How a two-helix minibinder meets a SnoaL-like domain, mutant by mutant

The target is a SnoaL-like domain-containing protein from the fungal order Xylariales. Proteins of this family typically fold into a small cone-shaped barrel of strands and helices. The site is mostly a sheet surface, greasy and aromatic in the middle, with charged residues and loops around its edge.

Every structure and every effect on binding described here is the output of a structure prediction model; none was measured in a laboratory.

Target sequence: MAAPQETSSSLAQKKLKTREFYQSYLDACNDQDWDRMQQFYALPHVLVDGEPRTPSQLIERAKSMVAGFADWRLEIWHFAVDGDLIYVHLKLGGTHTAAFHGVEPTGRRVDTTEFALYRLVDGKFVEIWPMLNMEAVMSQIQ

Starting binder sequence: DDDDDDEDEERMRRRMRLMRFLSEMLERAEKFLARTPDDDDDDDVPFLRILKNYLKKKMRQLKRFPDDDDDSDDDFFF

The two are predicted to dock like this:
């Protein structure tokens, strides 16, 4: 009894627990709570596309996004866990209310999706592979 | 002026690290799919197939245009 339940049940519990943890990260992002958000990143750095980035550098990128889109928001669309890896498909968007990547505010709405992969170790993101298609964002504010 | 080659080597090493990470991610997604039963009630299986195909496309693009795809540092997940 215990062994078969532990195999199936513990994978389902791990997925549920990991999804709840990831949702708390998105809650910090959506609240623009930079202090809470940076607590999710490993020290001294996170590998982003294989390049070391400090938590402060990651927060600066997030601030740059919300500077153009003050209501920028992320939502889980699909979620999967394999060992220490999180695979997520996000719905995300916002309203273009300030200059962003050389484009003056248009008031236009951006709605798009992104794949993102994370390696989670001891409650911290140690690696991130963000796959936002910036061309999709920019085409919606032209 | 032999020092200018160091920047080109660094760019190449970074591209190789990215290709290695994408290859690892693809391999793990394929193994995950192989051990996960195909079930219409599990939206994660269709998602992982779409993700797998996206990773393959990304790797082909990096092989074809290695110098032009270094703008991925501007990609933002939040």
């Amino acid at each position: 009894m215990a062994a078969p339940q532990e195999t199936s049940s513990s994978l389902a519990q791990k997925k549920l627990k990991t999804r709840e943890f990831y949702q708390s990260y998105l809650d910090a992002c959506n609240d623009q709570d930079w202090d809470r958000m940076q607590q999710f990143y490993a020290l001294p750095h996170v590998l982003v596309d294989g390049e070391p980035r400090t938590p402060s550098q990651l927060i600066e990128r997030a601030k740059s996004m919300v500077a153009g889109f003050a209501d920028w928001r992320l939502e889980i669309w699909h979620f999967a866990v394999d060992g220490d890896l999180i695979y997520v498909h996000l719905k995300l968007g916002g309203t273009h209310t300030a200059a962003f990547h050389g484009v003056e505010p248009t008031g236009r709405r951006v709605d798009t999706t992104e794949f993102a992969l994370y390696r989670l170790v001891d409650g911290k993101f140690v690696e991130i592979w963000p796959m936002l298609n910036m061309e999709a964002v920019m085409s919606q504010i032209q | 002026d032999d020092d200018d080659d160091d920047e080109d080597e660094e760019r190449m090493r970074r591209r190789m690290r990215l290709m290695r990470f994408l290859s690892e991610m693809l391999e793990r997604a394929e193994k995950f799919l192989a051990r996960t039963p195909d079930d219409d009630d599990d939206d994660d299986v269709p998602f992982l197939r779409i993700l797998k195909n996206y990773l393959k496309k990304k790797m082909r693009q990096l092989k074809r245009f290695p110098d032009d795809d270094d703008d991925s540092d501007d990609d933002f997940f939040f």

How does the starting minibinder, 78 residues long, sit on this surface? In the model, two helices do most of the work. On helix 1, binder Phe21 and Met25 lie against target Trp129, while binder Glu24 and Arg28 form salt bridges with target Arg119 and with target Asp82 and Asp84. On helix 2, binder Phe47, Leu48 and Leu51 cover target Ala80, Tyr87 and Phe115. Acidic loops follow each helix, and the chain ends in three phenylalanines. This design is the first incumbent; each mutant is compared with the incumbent of its moment and replaces it only if predicted to bind better.

Problem: Phe76 lies in the binder's C-terminal loop. Is binding impaired by tyrosine in place of Phe76?

Solution: Not at all; it is predicted to be greatly enhanced, and the mutant becomes the incumbent. Phe76 packs against target Arg61, Met65 and Met134. Tyr76 keeps Met134 but swaps the others for His101 and Leu132. Perhaps the ring's added hydroxyl suits these mixed surroundings better, though the contacts alone hardly account for so large a gain.

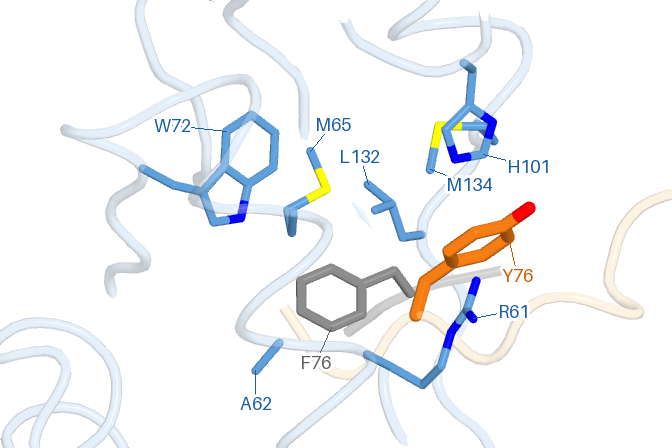
Tyrosine in place of Phe76, with the old side chain in gray, the new one in orange and target residues, including Arg61, Met65, His101, Leu132 and Met134, in blue. Here and below, any dashes link polar atoms that lie close in one sampled model; the text goes by what most predictions agree on, which may be fewer bonds.

Problem: Arg28 sits midway along helix 1, near the acidic edge of the site. What consequence does histidine in place of Arg28 have for the binding of the binder to the target?

Solution: Binding becomes weaker, by prediction, and the incumbent stays. The arginine side chain hydrogen-bonds to the backbone of target Asp82, forms salt bridges with Asp82 and Asp84, and packs on Leu85. In the mutant the pose shifts: His28 packs on target Leu85 and Leu117, its own backbone bonds to Tyr87, and every contact with Asp82 is gone. Losing that charged anchor is the likely cost.

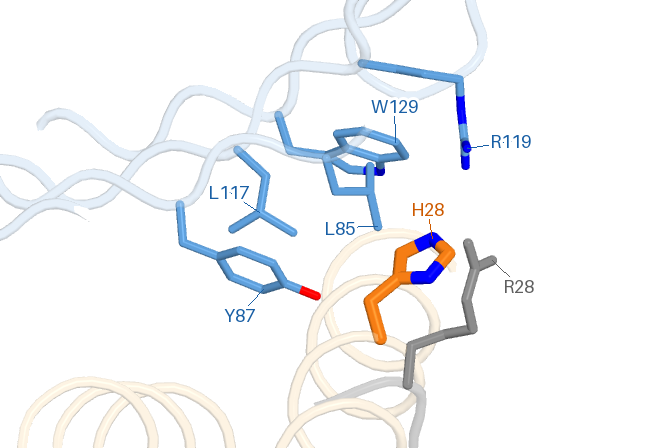
Histidine in place of Arg28, with the old binder laid onto the new pose, near target Leu85, Tyr87, Leu117, Arg119 and Trp129.

Problem: Take the same position with an aromatic, uncharged side chain. Would phenylalanine in place of Arg28 tighten or loosen the grip on the target?

Solution: Loosen it, and by a wide margin, the model predicts; the incumbent stays. The model finds no placement for this mutant that can be trusted, so its new contacts cannot be read. What can be said is that phenylalanine has no charge to offer target Asp82 and Asp84, which probably leaves the acidic edge unanswered.

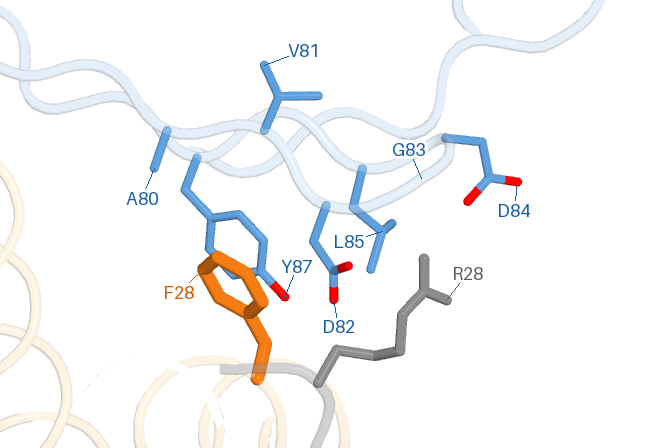
Phenylalanine in place of Arg28, with target residues from Ala80 to Leu85 and Tyr87 drawn.

Problem: Two mutations now arrive together, one near the end of helix 1 and one in the C-terminal loop. How would binding to the target shift if the binder took on glutamine in place of Arg35 and tyrosine in place of Phe77?

Solution: It would likely weaken, and severely. The incumbent stays. Arg35 only grazes target Asp82, and Gln35 has no lasting contact. Phe77 packs on target Leu58, Arg61 and Pro130; Tyr77 packs on Val48 and Arg61 instead. Elsewhere binder Arg17 gains a salt bridge with target Glu51, without rescuing the mutant. The two mutations are never separated, so neither can be blamed alone.

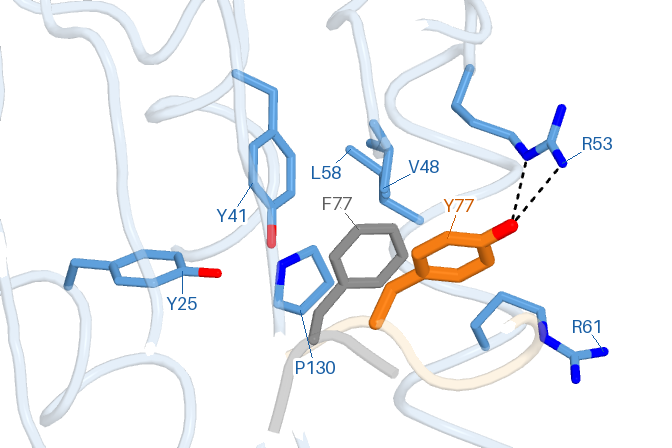
Tyrosine in place of Phe77, with target residues including Val48, Leu58, Arg61 and Pro130.

Problem: Leu51 lies on helix 2, facing the greasy middle of the site. Would methionine in place of Leu51 be a step backward for this binder?

Solution: No, a step forward, according to the prediction, and the mutant becomes the incumbent. Both side chains pack on the same three target residues, Tyr87, Phe115 and Leu117. Methionine is also greasy, but longer and more flexible, so it may settle among them a little better. The listed contacts do not show why it should win.

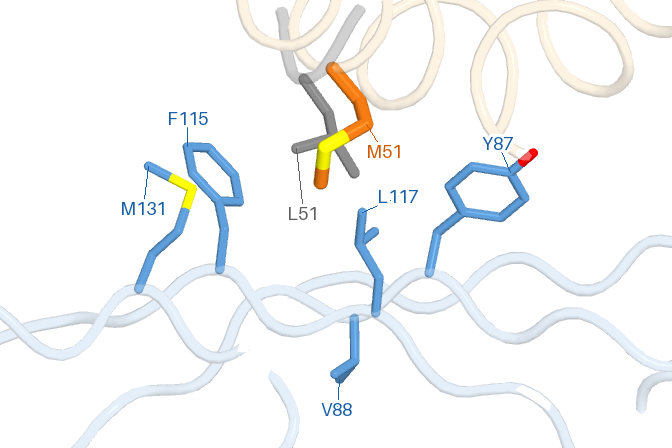
Methionine in place of Leu51, near target Tyr87, Val88, Phe115, Leu117 and Met131.

Problem: Leu48 is one helical turn before position 51, on the same side of helix 2. Is binding impaired by phenylalanine in place of Leu48?

Solution: Yes, badly impaired, the model predicts, and the incumbent stays. Leu48 packs on target Ala80 and Tyr87, whereas Phe48 makes only glancing contact with them. On helix 1, binder Phe21 also loses target Tyr118 and Glu127. The larger ring probably does not fit the space that leucine fills.

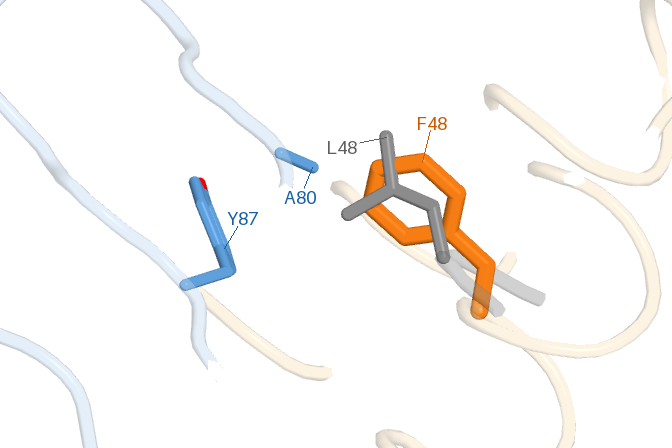
Phenylalanine in place of Leu48, with target Ala80 and Tyr87.

Problem: Leu22 is on helix 1, beside Phe21. What consequence does phenylalanine in place of Leu22 have for the binding of the binder to the target?

Solution: Binding becomes much weaker in the prediction, so the incumbent stays. Leu22 packs on target Trp129. Phe22 loses that residue and just brushes Met131, while neighboring Phe21 gives up its contact with target Tyr118. The missing Trp129 packing is the likeliest reason: more greasy surface is no help if it points at the wrong partner.

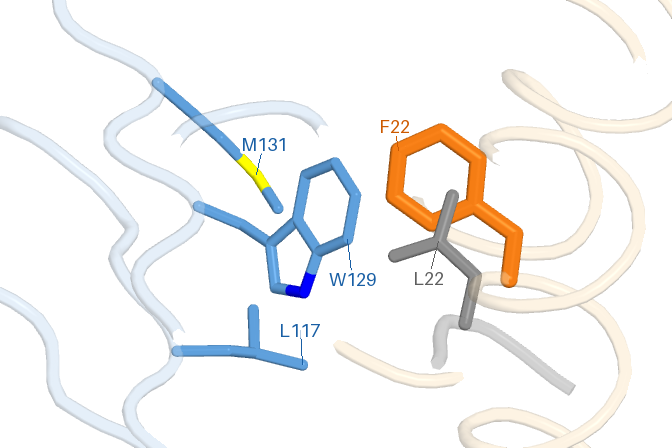
Phenylalanine in place of Leu22, with target Leu117, Trp129 and Met131.

Problem: Glu24, also on helix 1, faces a target arginine. Would aspartate in place of Glu24, with the same charge on a shorter arm, tighten or loosen the grip on the target?

Solution: Loosen it, to a large degree, by prediction. The incumbent stays. Glu24 forms a salt bridge with target Arg119 and packs on Leu85, despite sitting near the like-charged Asp84. Asp24 has no lasting contact with the target at all. The shorter side chain presumably cannot reach.

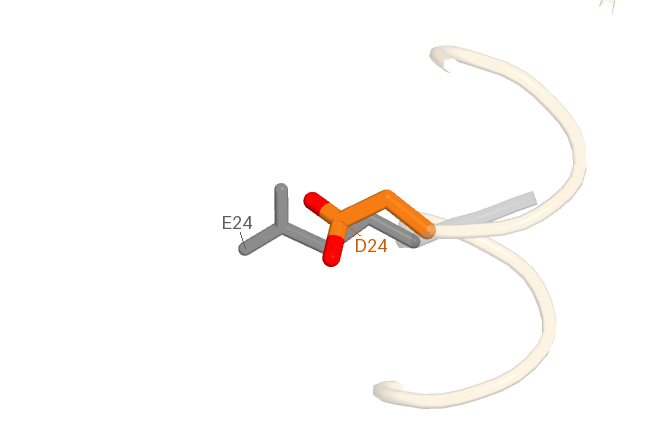
Aspartate in place of Glu24, with the old binder laid onto the new pose and no target residue close enough to be drawn.

Problem: Phe21 is the aromatic residue of helix 1 that meets the far end of the site. How would binding to the target shift if the binder took on leucine in place of Phe21?

Solution: It would likely weaken, and by a lot; the incumbent stays. Phe21 packs on target Leu117, Tyr118, Glu127 and Trp129. Leu21 manages only slight contact with Gly50 and Glu127. Binder Met25 picks up Trp129 but lets go of target Tyr87. Leucine is smaller and lacks the flat ring, so it probably covers too little of this surface.

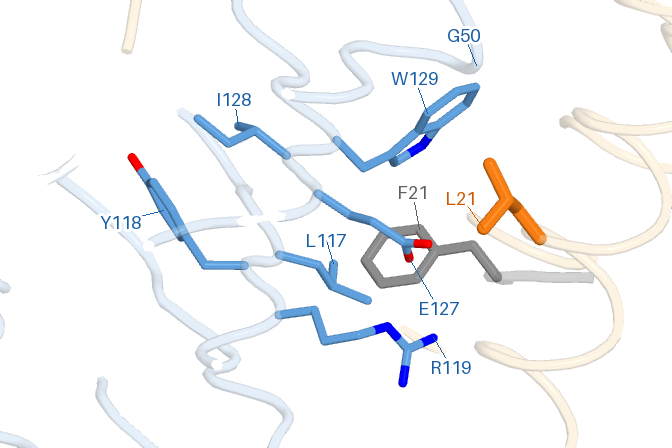
Leucine in place of Phe21, with target residues including Gly50, Leu117, Tyr118, Glu127 and Trp129.

Problem: Met25 sits one turn further along helix 1. Would glutamate in place of Met25 be a step backward for this binder?

Solution: Yes, predicted binding worsens greatly, and the incumbent stays. Met25 packs on target Leu85, Tyr87 and Leu117, and its backbone hydrogen-bonds to Tyr87. Glu25 keeps packing and a hydrogen bond with Tyr87 but loses both leucines, and the pose shifts. A negative charge is a poor match for greasy leucines, which probably explains the loss.

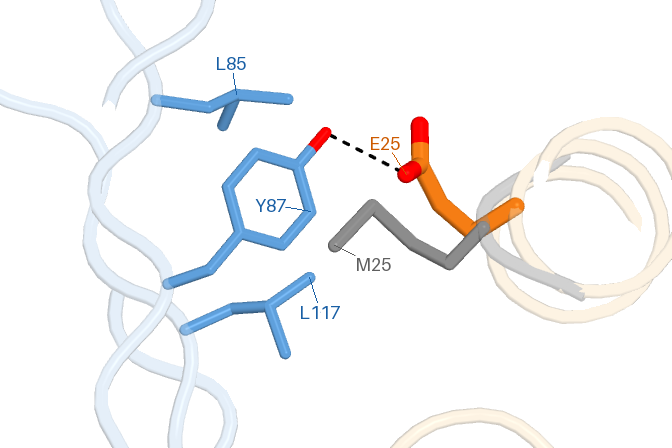
Glutamate in place of Met25, with the old binder laid onto the new pose, near target Leu85, Tyr87 and Leu117.

Problem: Another pair: Phe32 is near the end of helix 1, and Phe78 is the binder's last residue. Is binding impaired by tyrosine in place of Phe32 together with asparagine in place of Phe78?

Solution: Not at all; it is predicted to be enhanced, and the double mutant becomes the incumbent. Phe32 has no lasting contact, and Tyr32 merely skims target Val81. Phe78 packs on target Ala62 and Leu74, while Asn78 touches nothing for long. The pose also shifts. These contacts do not explain the gain, and nothing here tells us which mutation earns it.

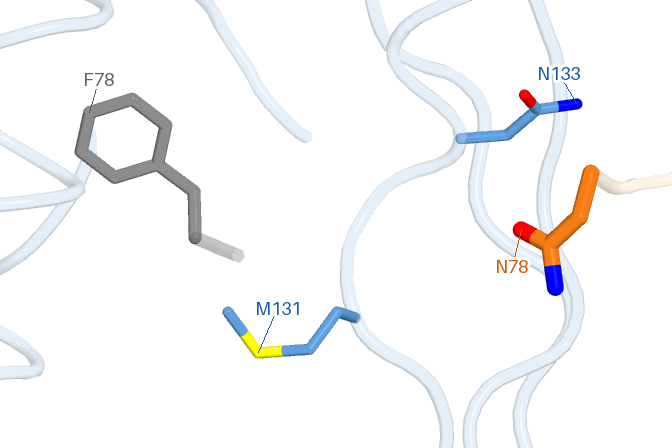
Asparagine in place of Phe78, with the old binder laid onto the new pose, near target Met131 and Asn133.

Problem: Asp43 is at the start of helix 2. What consequence does glutamate in place of Asp43 have for the binding of the binder to the target?

Solution: None to speak of; predicted binding is about unchanged, and the incumbent stays. Asp43 has a faint contact with target His78, and Glu43 has none that lasts. The charge is the same and little was at stake, so a flat result is reasonable.

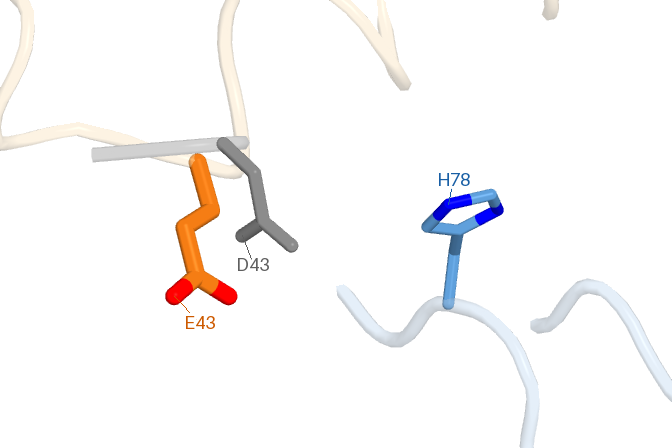
Glutamate in place of Asp43, with target His78.

Problem: Return to helix 1 for two adjacent mutations. Would threonine in place of Leu22 and arginine in place of Ser23 tighten or loosen the grip on the target?

Solution: Loosen it, strongly, says the prediction, and the incumbent stays. Leu22 packs on target Trp129; Thr22 has no lasting contact. Position 23 has none before or after. Nearby, binder Arg20 loses its salt bridge with target Glu127. The lost Trp129 packing is a natural suspect, but this mutant cannot separate the two mutations.

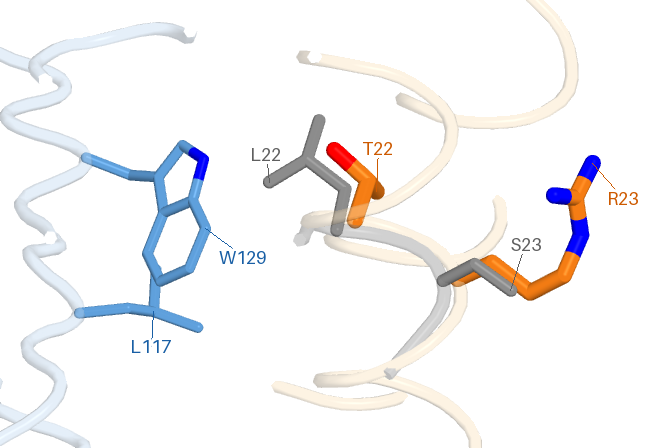
Threonine in place of Leu22 and arginine in place of Ser23, with target Leu117 and Trp129.

Problem: Now make only one of those two mutations. How would binding to the target shift if the binder took on threonine in place of Leu22?

Solution: It would probably weaken, again by a large amount, and the incumbent stays. Once more, packing on target Trp129 disappears and nothing replaces it. Threonine alone is therefore enough for a large predicted loss, with no help from position 23. It is smaller and more polar than leucine, which likely leaves Trp129 uncovered.

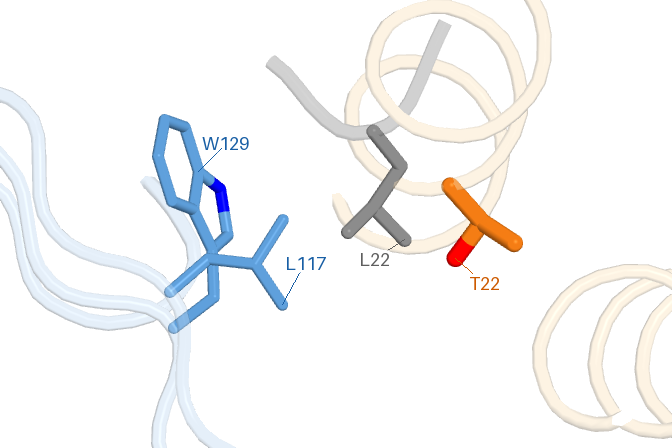
Threonine in place of Leu22, with target Leu117 and Trp129.

Problem: Position 28 deserves a second look, because the incumbent has changed since histidine was first tried there. Would histidine in place of Arg28 be a step backward for this binder now?

Solution: No, more like standing still, by prediction; the incumbent stays. Arg28 still has its salt bridges with target Asp82 and Asp84. His28 loses those, yet this time it keeps a hydrogen bond to Asp82 and packing on Leu85. Holding on to Asp82 may be what spares it the earlier loss.

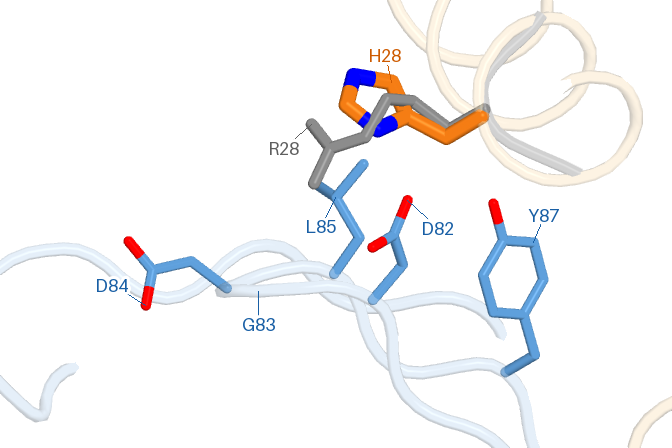
Histidine in place of Arg28, with target residues from Asp82 to Leu85 and Tyr87.

Problem: Ala29 is a small residue on helix 1, close against the target. Is binding impaired by isoleucine in place of Ala29?

Solution: Yes, heavily impaired, in the model's estimate, and the incumbent stays. Ala29 packs on target Tyr87, and its backbone hydrogen-bonds to the same residue. Ile29 still packs there, but the hydrogen bond is gone and the pose shifts, costing binder Arg14 and Arg17 their packing on target Gly50 and Leu47. The bulkier side chain probably pushes the helix out of place.

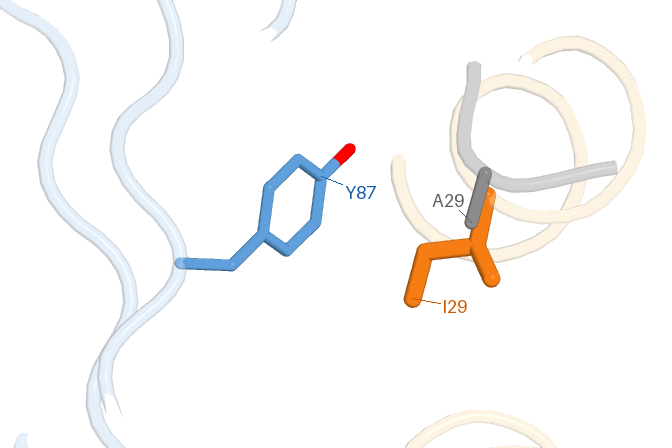
Isoleucine in place of Ala29, with target Tyr87.

Problem: Ser72 lies in the acidic stretch of the C-terminal loop. What consequence does leucine in place of Ser72 have for the binding of the binder to the target?

Solution: Practically none; predicted binding is about the same, and the incumbent stays. Neither side chain has a lasting contact with the target, so a greasy residue here has nothing to grip.

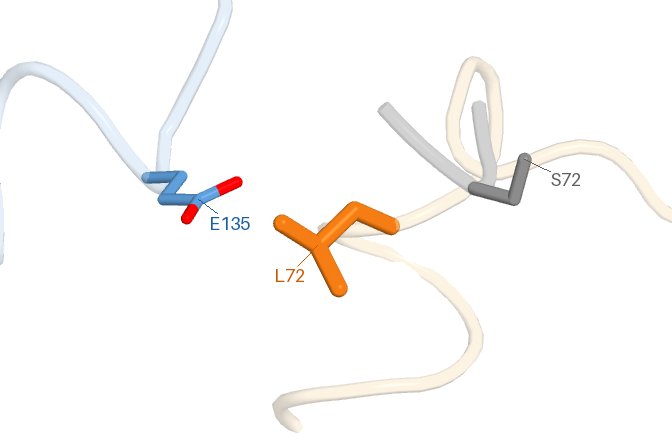
Leucine in place of Ser72, with the old binder laid onto the new pose, near target Glu135.

Problem: Arg64 is near the end of helix 2. Would lysine in place of Arg64 tighten or loosen the grip on the target?

Solution: Neither, likely; the prediction is about level and the incumbent stays. Neither residue keeps contact with the target, and the positive charge is preserved.

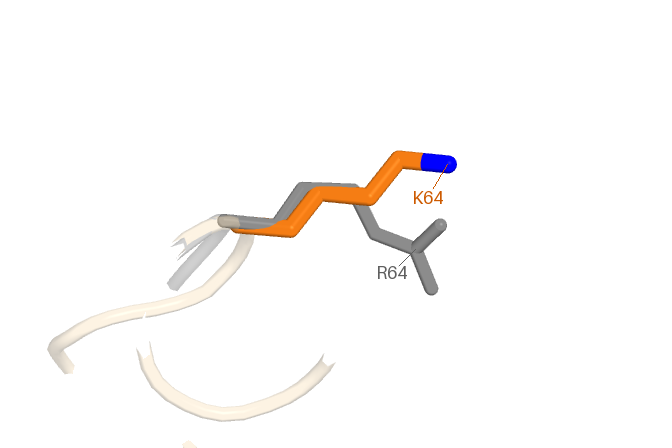
Lysine in place of Arg64, with no target residue close enough to be drawn.

Problem: Phe47, on helix 2, is surrounded by target residues. How would binding to the target shift if the binder took on tyrosine in place of Phe47?

Solution: It would likely weaken, and greatly; the incumbent stays. Phe47 packs on target His78, Phe79, Ala80, Tyr87, Val88, His89 and Phe115. Tyr47 keeps most of these, and its side chain gains hydrogen bonds to the backbone of Val88 and His89, but it loses packing on Phe79 and Val88. The added polar hydroxyl probably sits poorly in so greasy a pocket, whatever bonds it finds.

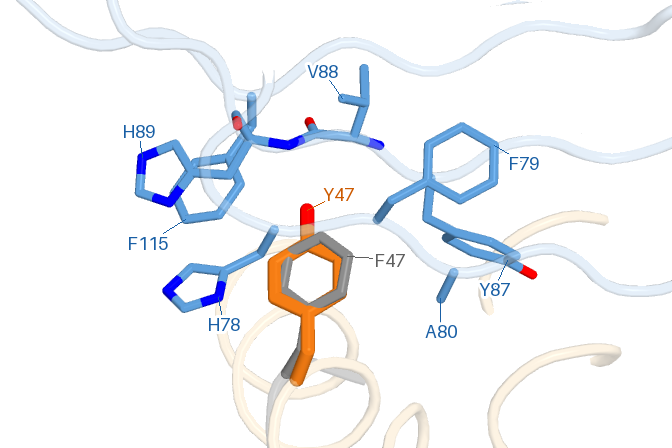
Tyrosine in place of Phe47, with target His78, Phe79, Ala80, Tyr87, Val88, His89 and Phe115.

So which design stands at the end? It is the incumbent carrying tyrosine at 76, methionine at 51, tyrosine at 32 and asparagine at 78, and it is predicted to bind far better than the starting design.

Final binder sequence: DDDDDDEDEERMRRRMRLMRFLSEMLERAEKYLARTPDDDDDDDVPFLRIMKNYLKKKMRQLKRFPDDDDDSDDDYFN

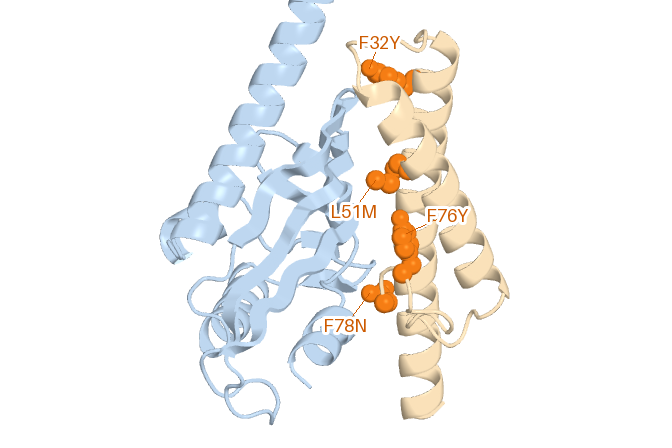
The whole final complex, with the target in pale blue, the binder in pale orange and the side chains that differ from the start as orange spheres.

What, then, does this target want from a binder? The predictions favor a greasy core spread over two helices. On helix 1, they favor phenylalanine at 21 and leucine at 22 over target Trp129, and methionine at 25 over target Leu85, Tyr87 and Leu117. Position 29 wants something small, such as alanine, close to target Tyr87. On helix 2, they favor phenylalanine at 47 in its pocket, leucine at 48 on target Ala80 and Tyr87, and methionine at 51.

Around that core, charge and reach matter. Glutamate at 24 is long enough to pair with target Arg119. Position 28 should hold on to target Asp82: arginine does so, histidine sometimes does, and phenylalanine is strongly disfavored.

What should be avoided? Extra bulk at 22, 29 or 48, a smaller side chain at 21 or 22, a negative charge at 25, and a hydroxyl on the ring at 47. Changing 35 and 77 together is also disfavored, though the culprit is unknown. Positions 43, 64 and 72 tolerate the single mutations tried. In the tail, tyrosine at 76 is strongly favored, while the gain from tyrosine at 32 with asparagine at 78 belongs to the pair and remains unexplained.